# Tuning an antibody Fv against ycf53

The target is ycf53, an uncharacterized protein from the red alga Cyanidium caldarium. The sequence used here may cover just one domain.

Target sequence: MNRIRFISLILNLDSCDSNIQEYSRLAYVHDLNKLMDENFVSLLLIILKLAKNSKRLQPTYHNVYLFNLLKSYALSEIDGYVLGHFSRGFVNTLMHYKNAQYETLESLLSANNFFEANKFTQQILLELAGEQSKQRNWMYFTDVHSINHQSVSDLNHLWELYSQGNFGFSIQKRIWISVNKNWKKFWKKIGWINSNSKWLKYPGEFMWAVNAPPGHLPLFNQLRGVYVLEFIFDYYL

Starting Fv: VH: QVQLVQSGAEVKKPGASVKVSCETSGYTFTTYGISWVRQAPGHGLEWMGWIMAHFGATNYAQKLQGRVTMTTDTSTSTAYMELRSLRSDDTAVYYCARDEWQSENDFDYWGQGTLVTVSS VL: DIQMTQSPSSVSASVGDRVTITCRASQGISSWLAWFQHKPGKAPKLLIYSASSLQSGVPSRFSGSGSGTDFTLTISSLQPEDFATYYCQQRIRFPLTFGQGTRLEIK

This is the structural model for those sequences.
Amino acid sequence: MNRIRFISLILNLDSCDSNIQEYSRLAYVHDLNKLMDENFVSLLLIILKLAKNSKRLQPTYHNVYLFNLLKSYALSEIDGYVLGHFSRGFVNTLMHYKNAQYETLESLLSANNFFEANKFTQQILLELAGEQSKQRNWMYFTDVHSINHQSVSDLNHLWELYSQGNFGFSIQKRIWISVNKNWKKFWKKIGWINSNSKWLKYPGEFMWAVNAPPGHLPLFNQLRGVYVLEFIFDYYL
Amino acid sequence: QVQLVQSGAEVKKPGASVKVSCETSGYTFTTYGISWVRQAPGHGLEWMGWIMAHFGATNYAQKLQGRVTMTTDTSTSTAYMELRSLRSDDTAVYYCARDEWQSENDFDYWGQGTLVTVSS
Amino acid sequence: DIQMTQSPSSVSASVGDRVTITCRASQGISSWLAWFQHKPGKAPKLLIYSASSLQSGVPSRFSGSGSGTDFTLTISSLQPEDFATYYCQQRIRFPLTFGQGTRLEIK
Repeated sequence: MNRIRFISLILNLDSCDSNIQEYSRLAYVHDLNKLMDENFVSLLLIILKLAKNSKRLQPTYHNVYLFNLLKSYALSEIDGYVLGHFSRGFVNTLMHYKNAQYETLESLLSANNFFEANKFTQQILLELAGEQSKQRNWMYFTDVHSINHQSVSDLNHLWELYSQGNFGFSIQKRIWISVNKNWKKFWKKIGWINSNSKWLKYPGEFMWAVNAPPGHLPLFNQLRGVYVLEFIFDYYL
Repeated sequence: QVQLVQSGAEVKKPGASVKVSCETSGYTFTTYGISWVRQAPGHGLEWMGWIMAHFGATNYAQKLQGRVTMTTDTSTSTAYMELRSLRSDDTAVYYCARDEWQSENDFDYWGQGTLVTVSS
Repeated sequence: DIQMTQSPSSVSASVGDRVTITCRASQGISSWLAWFQHKPGKAPKLLIYSASSLQSGVPSRFSGSGSGTDFTLTISSLQPEDFATYYCQQRIRFPLTFGQGTRLEIK
């Protein structure tokens, strides 16, 4: 990856998907240290500031990944820029999400803390479903009707973006449809049950990394039936 | 108040079967699973298996696979554990415990225990 | 299967003593360990979950620590009702497994 290509991807200026396969072949990621010097970092921060202020910058799988990679260099100039312009998080800042909890969720996802991100996602859903769901610490099937469509869409968007399209309710829905809405085949395909059709033990038998099966996260507790997740799939996505 | 109430003590001969019940109250039965744990005299606690109340899905300890069947009756909020082909080393106190698949504080409530004695 | 080994097998102690019980897993279990108190004729009682989290209704004199493979239950000042057998349990994967138990007896 060269500097011009990096700028093009982080600004989402490449309308052609011809480089997705090249980007997904992350063998070149280690060479990014050769791209990052003081002058290039300063240029990137100026360009990102201008793009943010012009409202042209939209979050994508690529630029979320590249922004996180930029942050990983731990340079004081980058840290200052992040604090000054992206304190709410990259995606939250660009999409103007209203729910302050999505700042915490983004922080967890950006740190690859999928275990805590999953737990926090469950808390968000319970609060969105109303006081009774929050008090019970689980969602009764009619409570799902109280959840705002946009809130589910925003939650899902964060999961998709920070997993490079591997996680989120929308990915789960695609897989569910691909198996003709058969729940057992769905659970097996997303890795919630094993090849012997036995439920995996929370938390140690689940995978808390981006290399988990597509749709593996977020978890949704099936002890209480399939209605809530089915409703989210049918009506909110 | 959450309660798990088990059936009474049983005396069985080798080769027989026993079915222990665990009647639950004070919570919505289908929102949790049930684990079964036993303790033979002079021994520690041994996990036997788990059942998901809503779907009836099970996971049994391999040692007991083929001899144990766990079931539920949602109309009575009751879990059952049946152990077949009883041996003298199956003499134990059998417990049911509440178990939630994605919870950190599983086994928060237990039944009082059921003594099963297997003797010739 | 993950083996759980407790030490010591028994402890003699007096009311007011500080007691420490250890539990070792045969492989890493992160923090997915629980502690139970078991008295004869009664059901086991959950004391600690997630290695260090105190279950609701359990006195603050009970505490847990550790992660990975080595874990500790501490009772800071023994009370008469604390004389029991204590079990650790791993909860990271099936089959769930308990330690062999530690008997806490009156000196």

The site is mostly loops. One stretch, Lys198 to Phe206, mixes lysines with aromatic rings, and another, Leu219 to Gly225, presents Leu223 beside Arg224. Antibody residues always carry HC (heavy chain) or LC (light chain), and unprefixed residues belong to the target. Numbering is sequential along each chain.

Every structure and effect below comes from computational prediction, and none was measured. Each step is compared with the working design, meaning the best variant up to that point.

## Step 1: HC Met52Leu

HC Met52Leu is predicted to be harmful and is dropped. The methionine lies against Trp199 and Leu223. With leucine, the complex cannot be modelled reliably, so there are no new contacts to compare. A branched side chain may fit this space less easily than a flexible one.

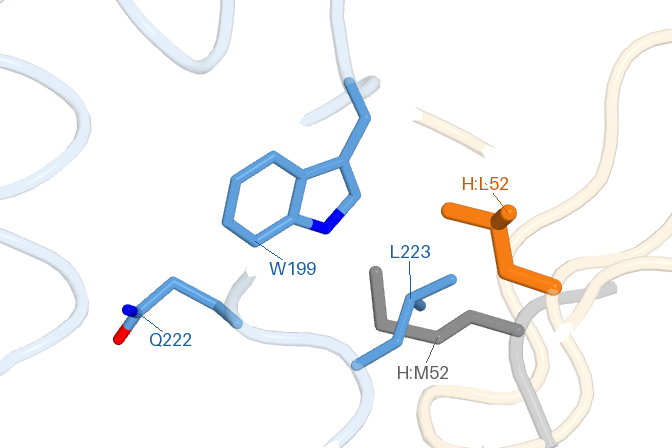
HC Met52Leu, with the old side chain gray, the new one orange, and target residues Trp199, Gln222 and Leu223 blue. The close-ups each come from a single predicted structure, whose polar contacts are dashed; the discussion ignores those that don't recur across predictions.

## Step 2: HC His54Glu

With HC His54Glu, predicted affinity falls, so histidine stays. Its ring rests on Arg224 and Gly225. An acid near Arg224 looks reasonable on paper, but this variant gives no dependable binding geometry. The flat ring may matter more than a complementary charge.

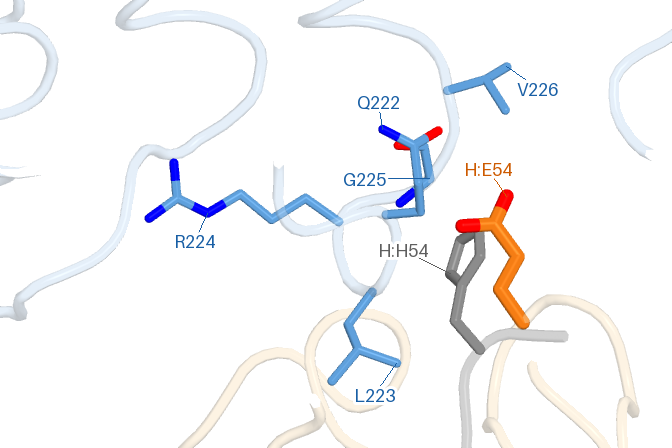
HC His54Glu beside the target stretch from Gln222 to Val226.

## Step 3: HC Met52Ser

HC Met52Ser improves the modelled interface and enters the working design. Serine keeps the Leu223 contact and gives up Trp199. Nearby, HC Phe55 gains Leu223, while HC Trp50 loses Trp199 and HC Glu100 loses Leu223. Taken with the leucine result, this suggests a crowded spot where a small residue lets the loop settle.

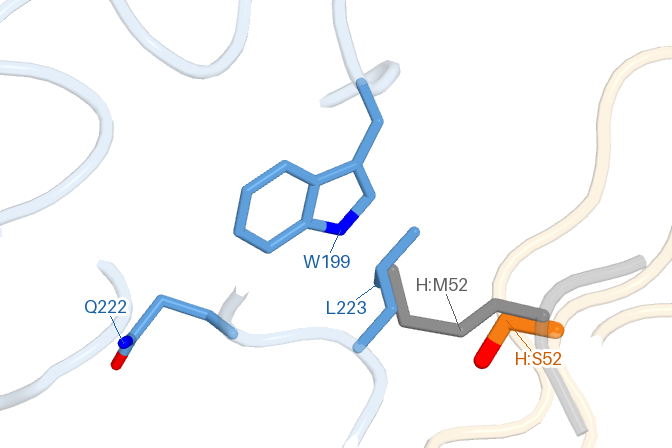
HC Met52Ser near Trp199, Gln222 and Leu223.

## Step 4: HC Phe55His + LC Phe94Tyr

The pair HC Phe55His + LC Phe94Tyr is predicted to be harmful and is set aside. Histidine still touches Leu223 but trades Trp187 for Trp199. LC Tyr94 stays on Lys201 without the backbone hydrogen bond to Glu205. LC Ile92 also loses its backbone bond to Gly204, though HC Gln102 gains a bond to the Asn221 backbone. A polar ring may suit the hydrophobic Trp187 patch poorly, but either change could be responsible.

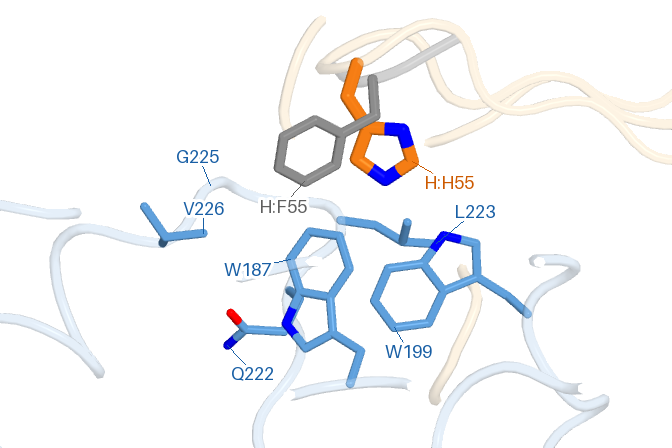
HC Phe55His among Trp187, Trp199, Leu223 and Val226.

## Step 5: HC His54Gln

Predicted affinity falls sharply with HC His54Gln, and it is rejected. In the working design, histidine covers Leu223, Arg224 and Gly225, whereas the glutamine variant cannot be placed with confidence. Two flexible polar replacements have now fared badly, which hints that this surface prefers a ring.

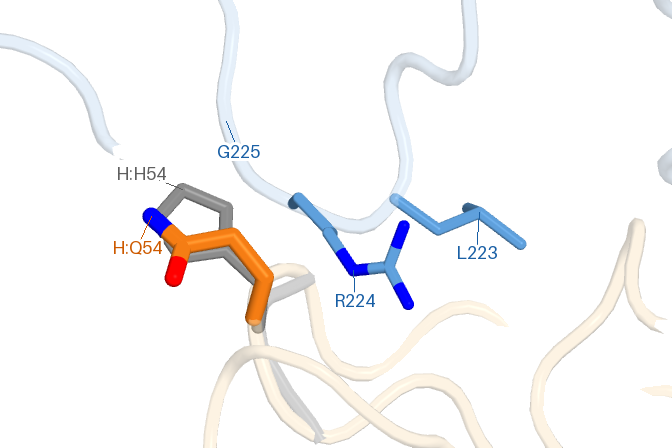
HC His54Gln next to Leu223, Arg224 and Gly225.

## Step 6: HC His54Tyr + LC Phe94Tyr

HC His54Tyr + LC Phe94Tyr is predicted to be helpful, and both changes carry forward. HC Tyr54 lies across Leu223, Arg224 and Gly225 as histidine did. The light chain behaves as in step 4, keeping Lys201 and losing the bonds to Gly204 and Glu205. Since LC Tyr94 appears in both a losing and a winning pair, the broader ring at HC 54 is a plausible source of the gain, although it is not tested alone.

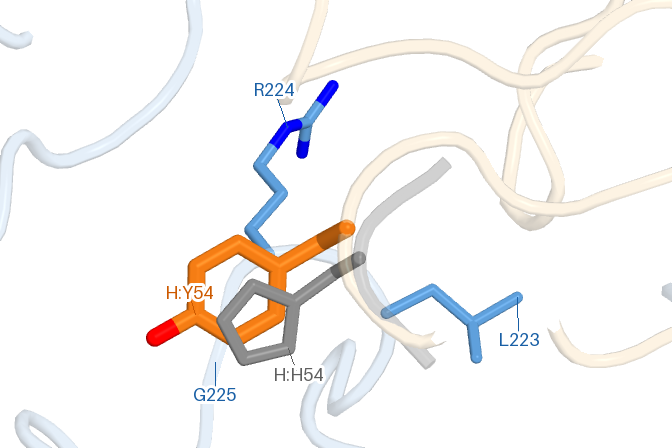
HC His54Tyr with Leu223, Arg224 and Gly225.

## Step 7: HC Ala57Asp

The modelled interface improves slightly with HC Ala57Asp, which is kept. Alanine hardly reaches Trp199, while aspartate both rests against it and forms a hydrogen bond, presumably with the indole NH. HC Gln102 also picks up Leu219. The cost of desolvating a carboxylate may keep the benefit small.

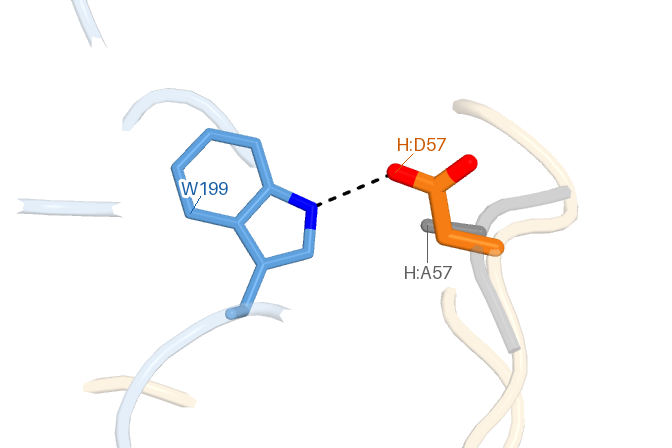
HC Ala57Asp beside Trp199.

## Step 8: LC Trp32Leu + LC Arg91His

LC Trp32Leu + LC Arg91His is predicted to be harmless but brings no gain, so the working design stands. Leucine holds Pro203 and loses Phe115. Histidine, like the arginine, only grazes the loop around Lys201 and Tyr202. LC Tyr94 recovers its Glu205 bond, while HC Ser52 leaves Leu223 and HC Gln102 leaves Leu219. These shifts may cancel out.

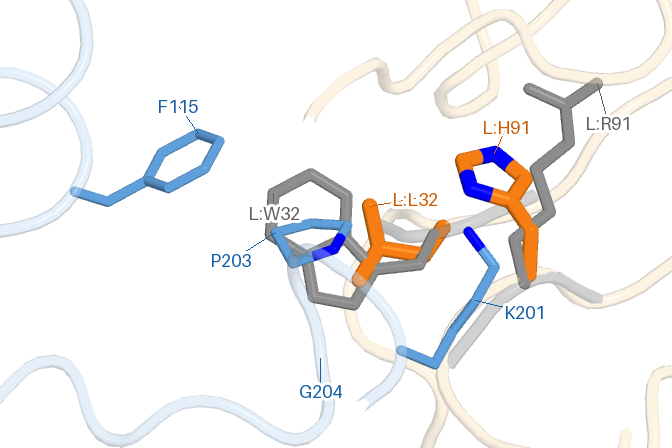
LC Trp32Leu + LC Arg91His near Phe115, Lys201, Pro203 and Gly204.

## Step 9: HC Thr31Ser + LC Arg91Tyr

Predicted affinity rises with HC Thr31Ser + LC Arg91Tyr, and the pair is adopted. Serine preserves threonine's contacts with Trp138 and Arg224, including the backbone hydrogen bond to the latter. LC Tyr91 replaces a glancing contact with packing against Pro203, while HC Glu100 loses its bond to Asn221. Aromatic rings pair well with proline, and removing a positive charge near Lys201 could help too, but the two changes cannot be separated here.

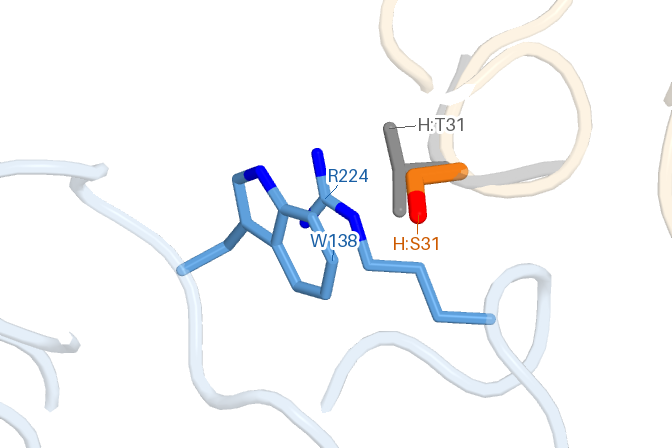
HC Thr31Ser with Trp138 and Arg224.

## Step 10: HC Gln102Trp

HC Gln102Trp leaves predicted affinity about level and is not retained. Glutamine touches Tyr202, Leu219 and Asn221 and bonds to the Asn221 backbone. Tryptophan gives up that bond and adds Trp192, Phe206 and Phe220. Among other shifts, HC Ser52 and HC Tyr54 both lose Leu223. The pocket seems to accept a large ring, perhaps at the expense of neighbouring packing.

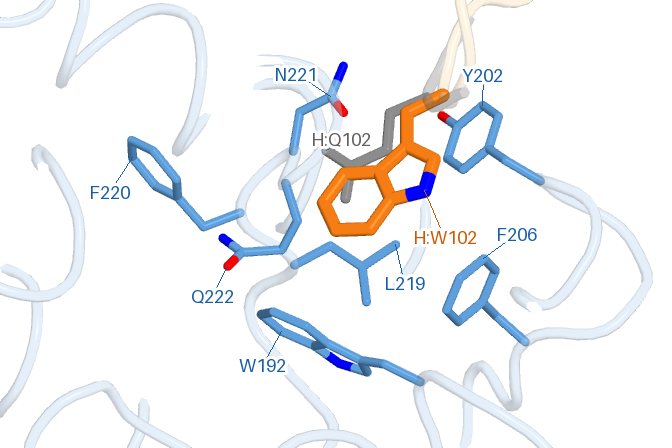
HC Gln102Trp among Trp192, Tyr202, Phe206, Leu219, Phe220 and Asn221.

## Step 11: HC Trp101Phe + HC Gln102Ile

With HC Trp101Phe + HC Gln102Ile, the modelled interface deteriorates slightly, and neither change is kept. Phenylalanine retains Trp199, Phe206, Asn221 and Leu223, but loses Trp192 and has no indole NH to bond to the Leu200 backbone. Isoleucine adds Phe220 and forfeits the Asn221 bond. The missing hydrogen bonds may outweigh the added packing.

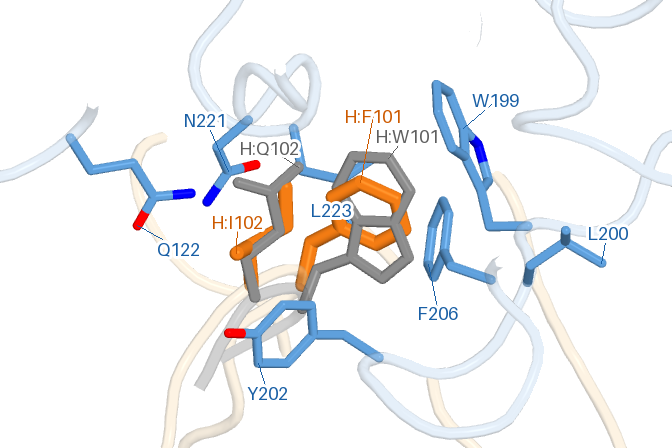
HC Trp101Phe + HC Gln102Ile with Trp199, Leu200, Tyr202, Phe206, Asn221 and Leu223.

## Step 12: HC Thr28Ile + LC Leu96Asp

HC Thr28Ile + LC Leu96Asp is predicted to be neutral, leaving the working design unchanged. Isoleucine extends the Trp138 contact to Tyr140, and aspartate turns packing against Lys201 into a salt bridge. HC Asp57 also pairs with Lys184, but some heavy chain packing on Leu223 and Arg224 disappears. Salt bridges often do little more than repay their desolvation cost, which may apply here.

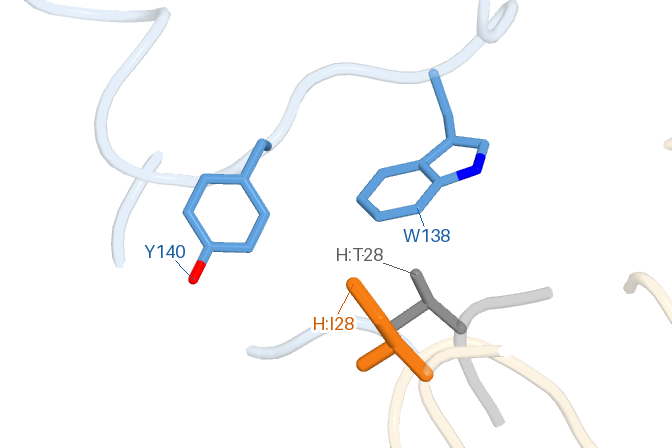
HC Thr28Ile beside Trp138 and Tyr140.

## Step 13: HC Gln102Leu + LC Ile92Asn

The modelled interface improves with HC Gln102Leu + LC Ile92Asn, and both join the working design. Leucine loses glutamine's hydrogen bond but keeps Tyr202, Leu219 and Asn221 and adds Phe206 and Phe220. Unlike tryptophan, it does so with no contacts lost elsewhere. LC Ile92 sat against Gly204, whereas asparagine only brushes Gly204 and Glu205. A good hydrophobic fit at HC 102 is a plausible explanation, though the asparagine may contribute.

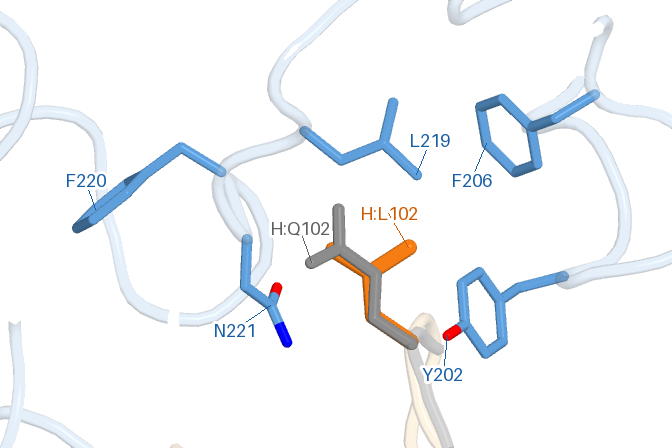
HC Gln102Leu among Tyr202, Phe206, Leu219, Phe220 and Asn221.

## Step 14: LC Trp32His

Predicted affinity hardly moves with LC Trp32His, so tryptophan remains. Histidine keeps Pro203 but loses Phe115 and Gly204. HC Glu104 exchanges its Lys119 salt bridge for contact with Tyr202 and Pro203. As in step 8, a smaller residue that still reaches Pro203 appears sufficient.

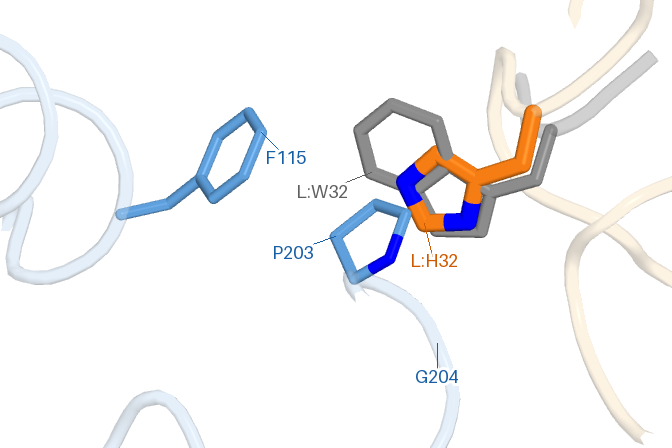
LC Trp32His near Phe115, Pro203 and Gly204.

## Step 15: HC Thr58Glu + HC Leu102Phe

HC Thr58Glu + HC Leu102Phe is predicted to be harmful and is discarded. Glutamate keeps the backbone bond to Lys198 and adds a salt bridge to it. Phenylalanine loses Phe206, while HC Thr28 and HC Ser31 leave Trp138 and HC Phe55 leaves Leu223. The ring's shape may suit the pocket less well than leucine's, but the glutamate cannot be cleared of blame.

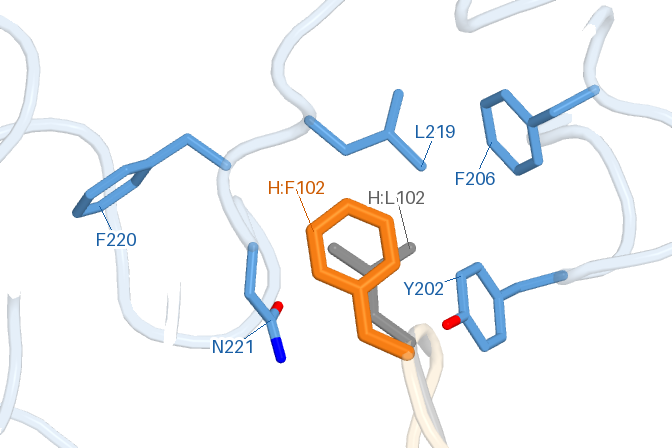
HC Leu102Phe with Tyr202, Phe206, Leu219, Phe220 and Asn221.

## Step 16: HC Asp57Ile + HC Thr58Gln

Predicted affinity falls with HC Asp57Ile + HC Thr58Gln, so the working design holds. Isoleucine touches Trp199 but cannot hydrogen bond to it, and glutamine keeps the backbone bond to Lys198. HC Trp50 loses Trp199 and HC Leu102 loses Phe206. A cost from the missing Trp199 bond would agree with step 7, although both pairs that replace HC Thr58 fare worse, so threonine may matter too.

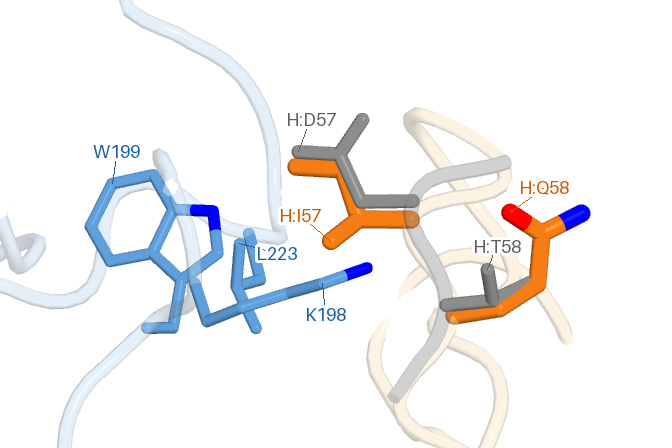
HC Asp57Ile + HC Thr58Gln near Lys198, Trp199 and Leu223.

## The resulting design

The best variant is the one from step 13, with a confidently modelled interface and predicted affinity far above that of the start. It carries HC Thr31Ser + Met52Ser + His54Tyr + Ala57Asp + Gln102Leu and LC Arg91Tyr + Ile92Asn + Phe94Tyr.

Final Fv: VH: QVQLVQSGAEVKKPGASVKVSCETSGYTFTSYGISWVRQAPGHGLEWMGWISAYFGDTNYAQKLQGRVTMTTDTSTSTAYMELRSLRSDDTAVYYCARDEWLSENDFDYWGQGTLVTVSS VL: DIQMTQSPSSVSASVGDRVTITCRASQGISSWLAWFQHKPGKAPKLLIYSASSLQSGVPSRFSGSGSGTDFTLTISSLQPEDFATYYCQQYNRYPLTFGQGTRLEIK

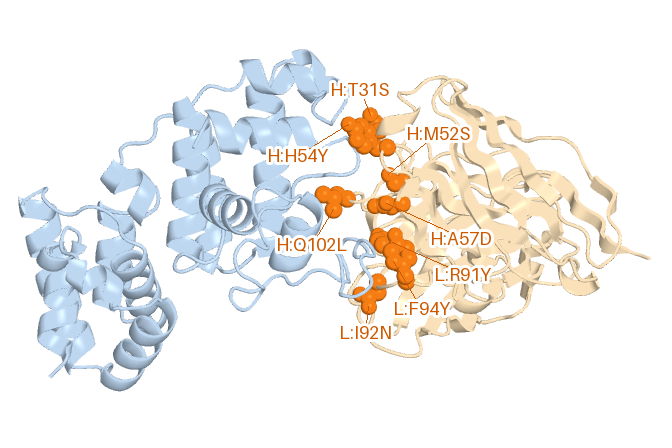
The whole final complex, with the target pale blue, the Fv pale orange, and side chains that differ from the start as orange spheres.

## What ycf53 wants from a binder

The predictions favor a hydrophobic core built on the third heavy chain loop. HC Trp101 spans Trp199, Phe206 and Leu223 and bonds to the Leu200 backbone, with a leucine at HC 102 reaching Phe206 and Phe220. Alongside, HC Glu100 pairs with Arg224.

In the second heavy chain loop, they favor a small residue at HC 52, an aromatic ring at HC 54 and a hydrogen bond acceptor for Trp199 at HC 57. Paired changes give weaker support to HC Phe55, HC Thr58 and a tyrosine against Pro203 at LC 91. LC 32 tolerates smaller side chains.

The predictions argue against leucine at HC 52, glutamate or glutamine at HC 54 and, more tentatively, removing the hydrogen bonds at HC 57 and HC 101. Extra bulk at HC 102 and new salt bridges to Lys198 or Lys201 bring no predicted gain in the variants tried.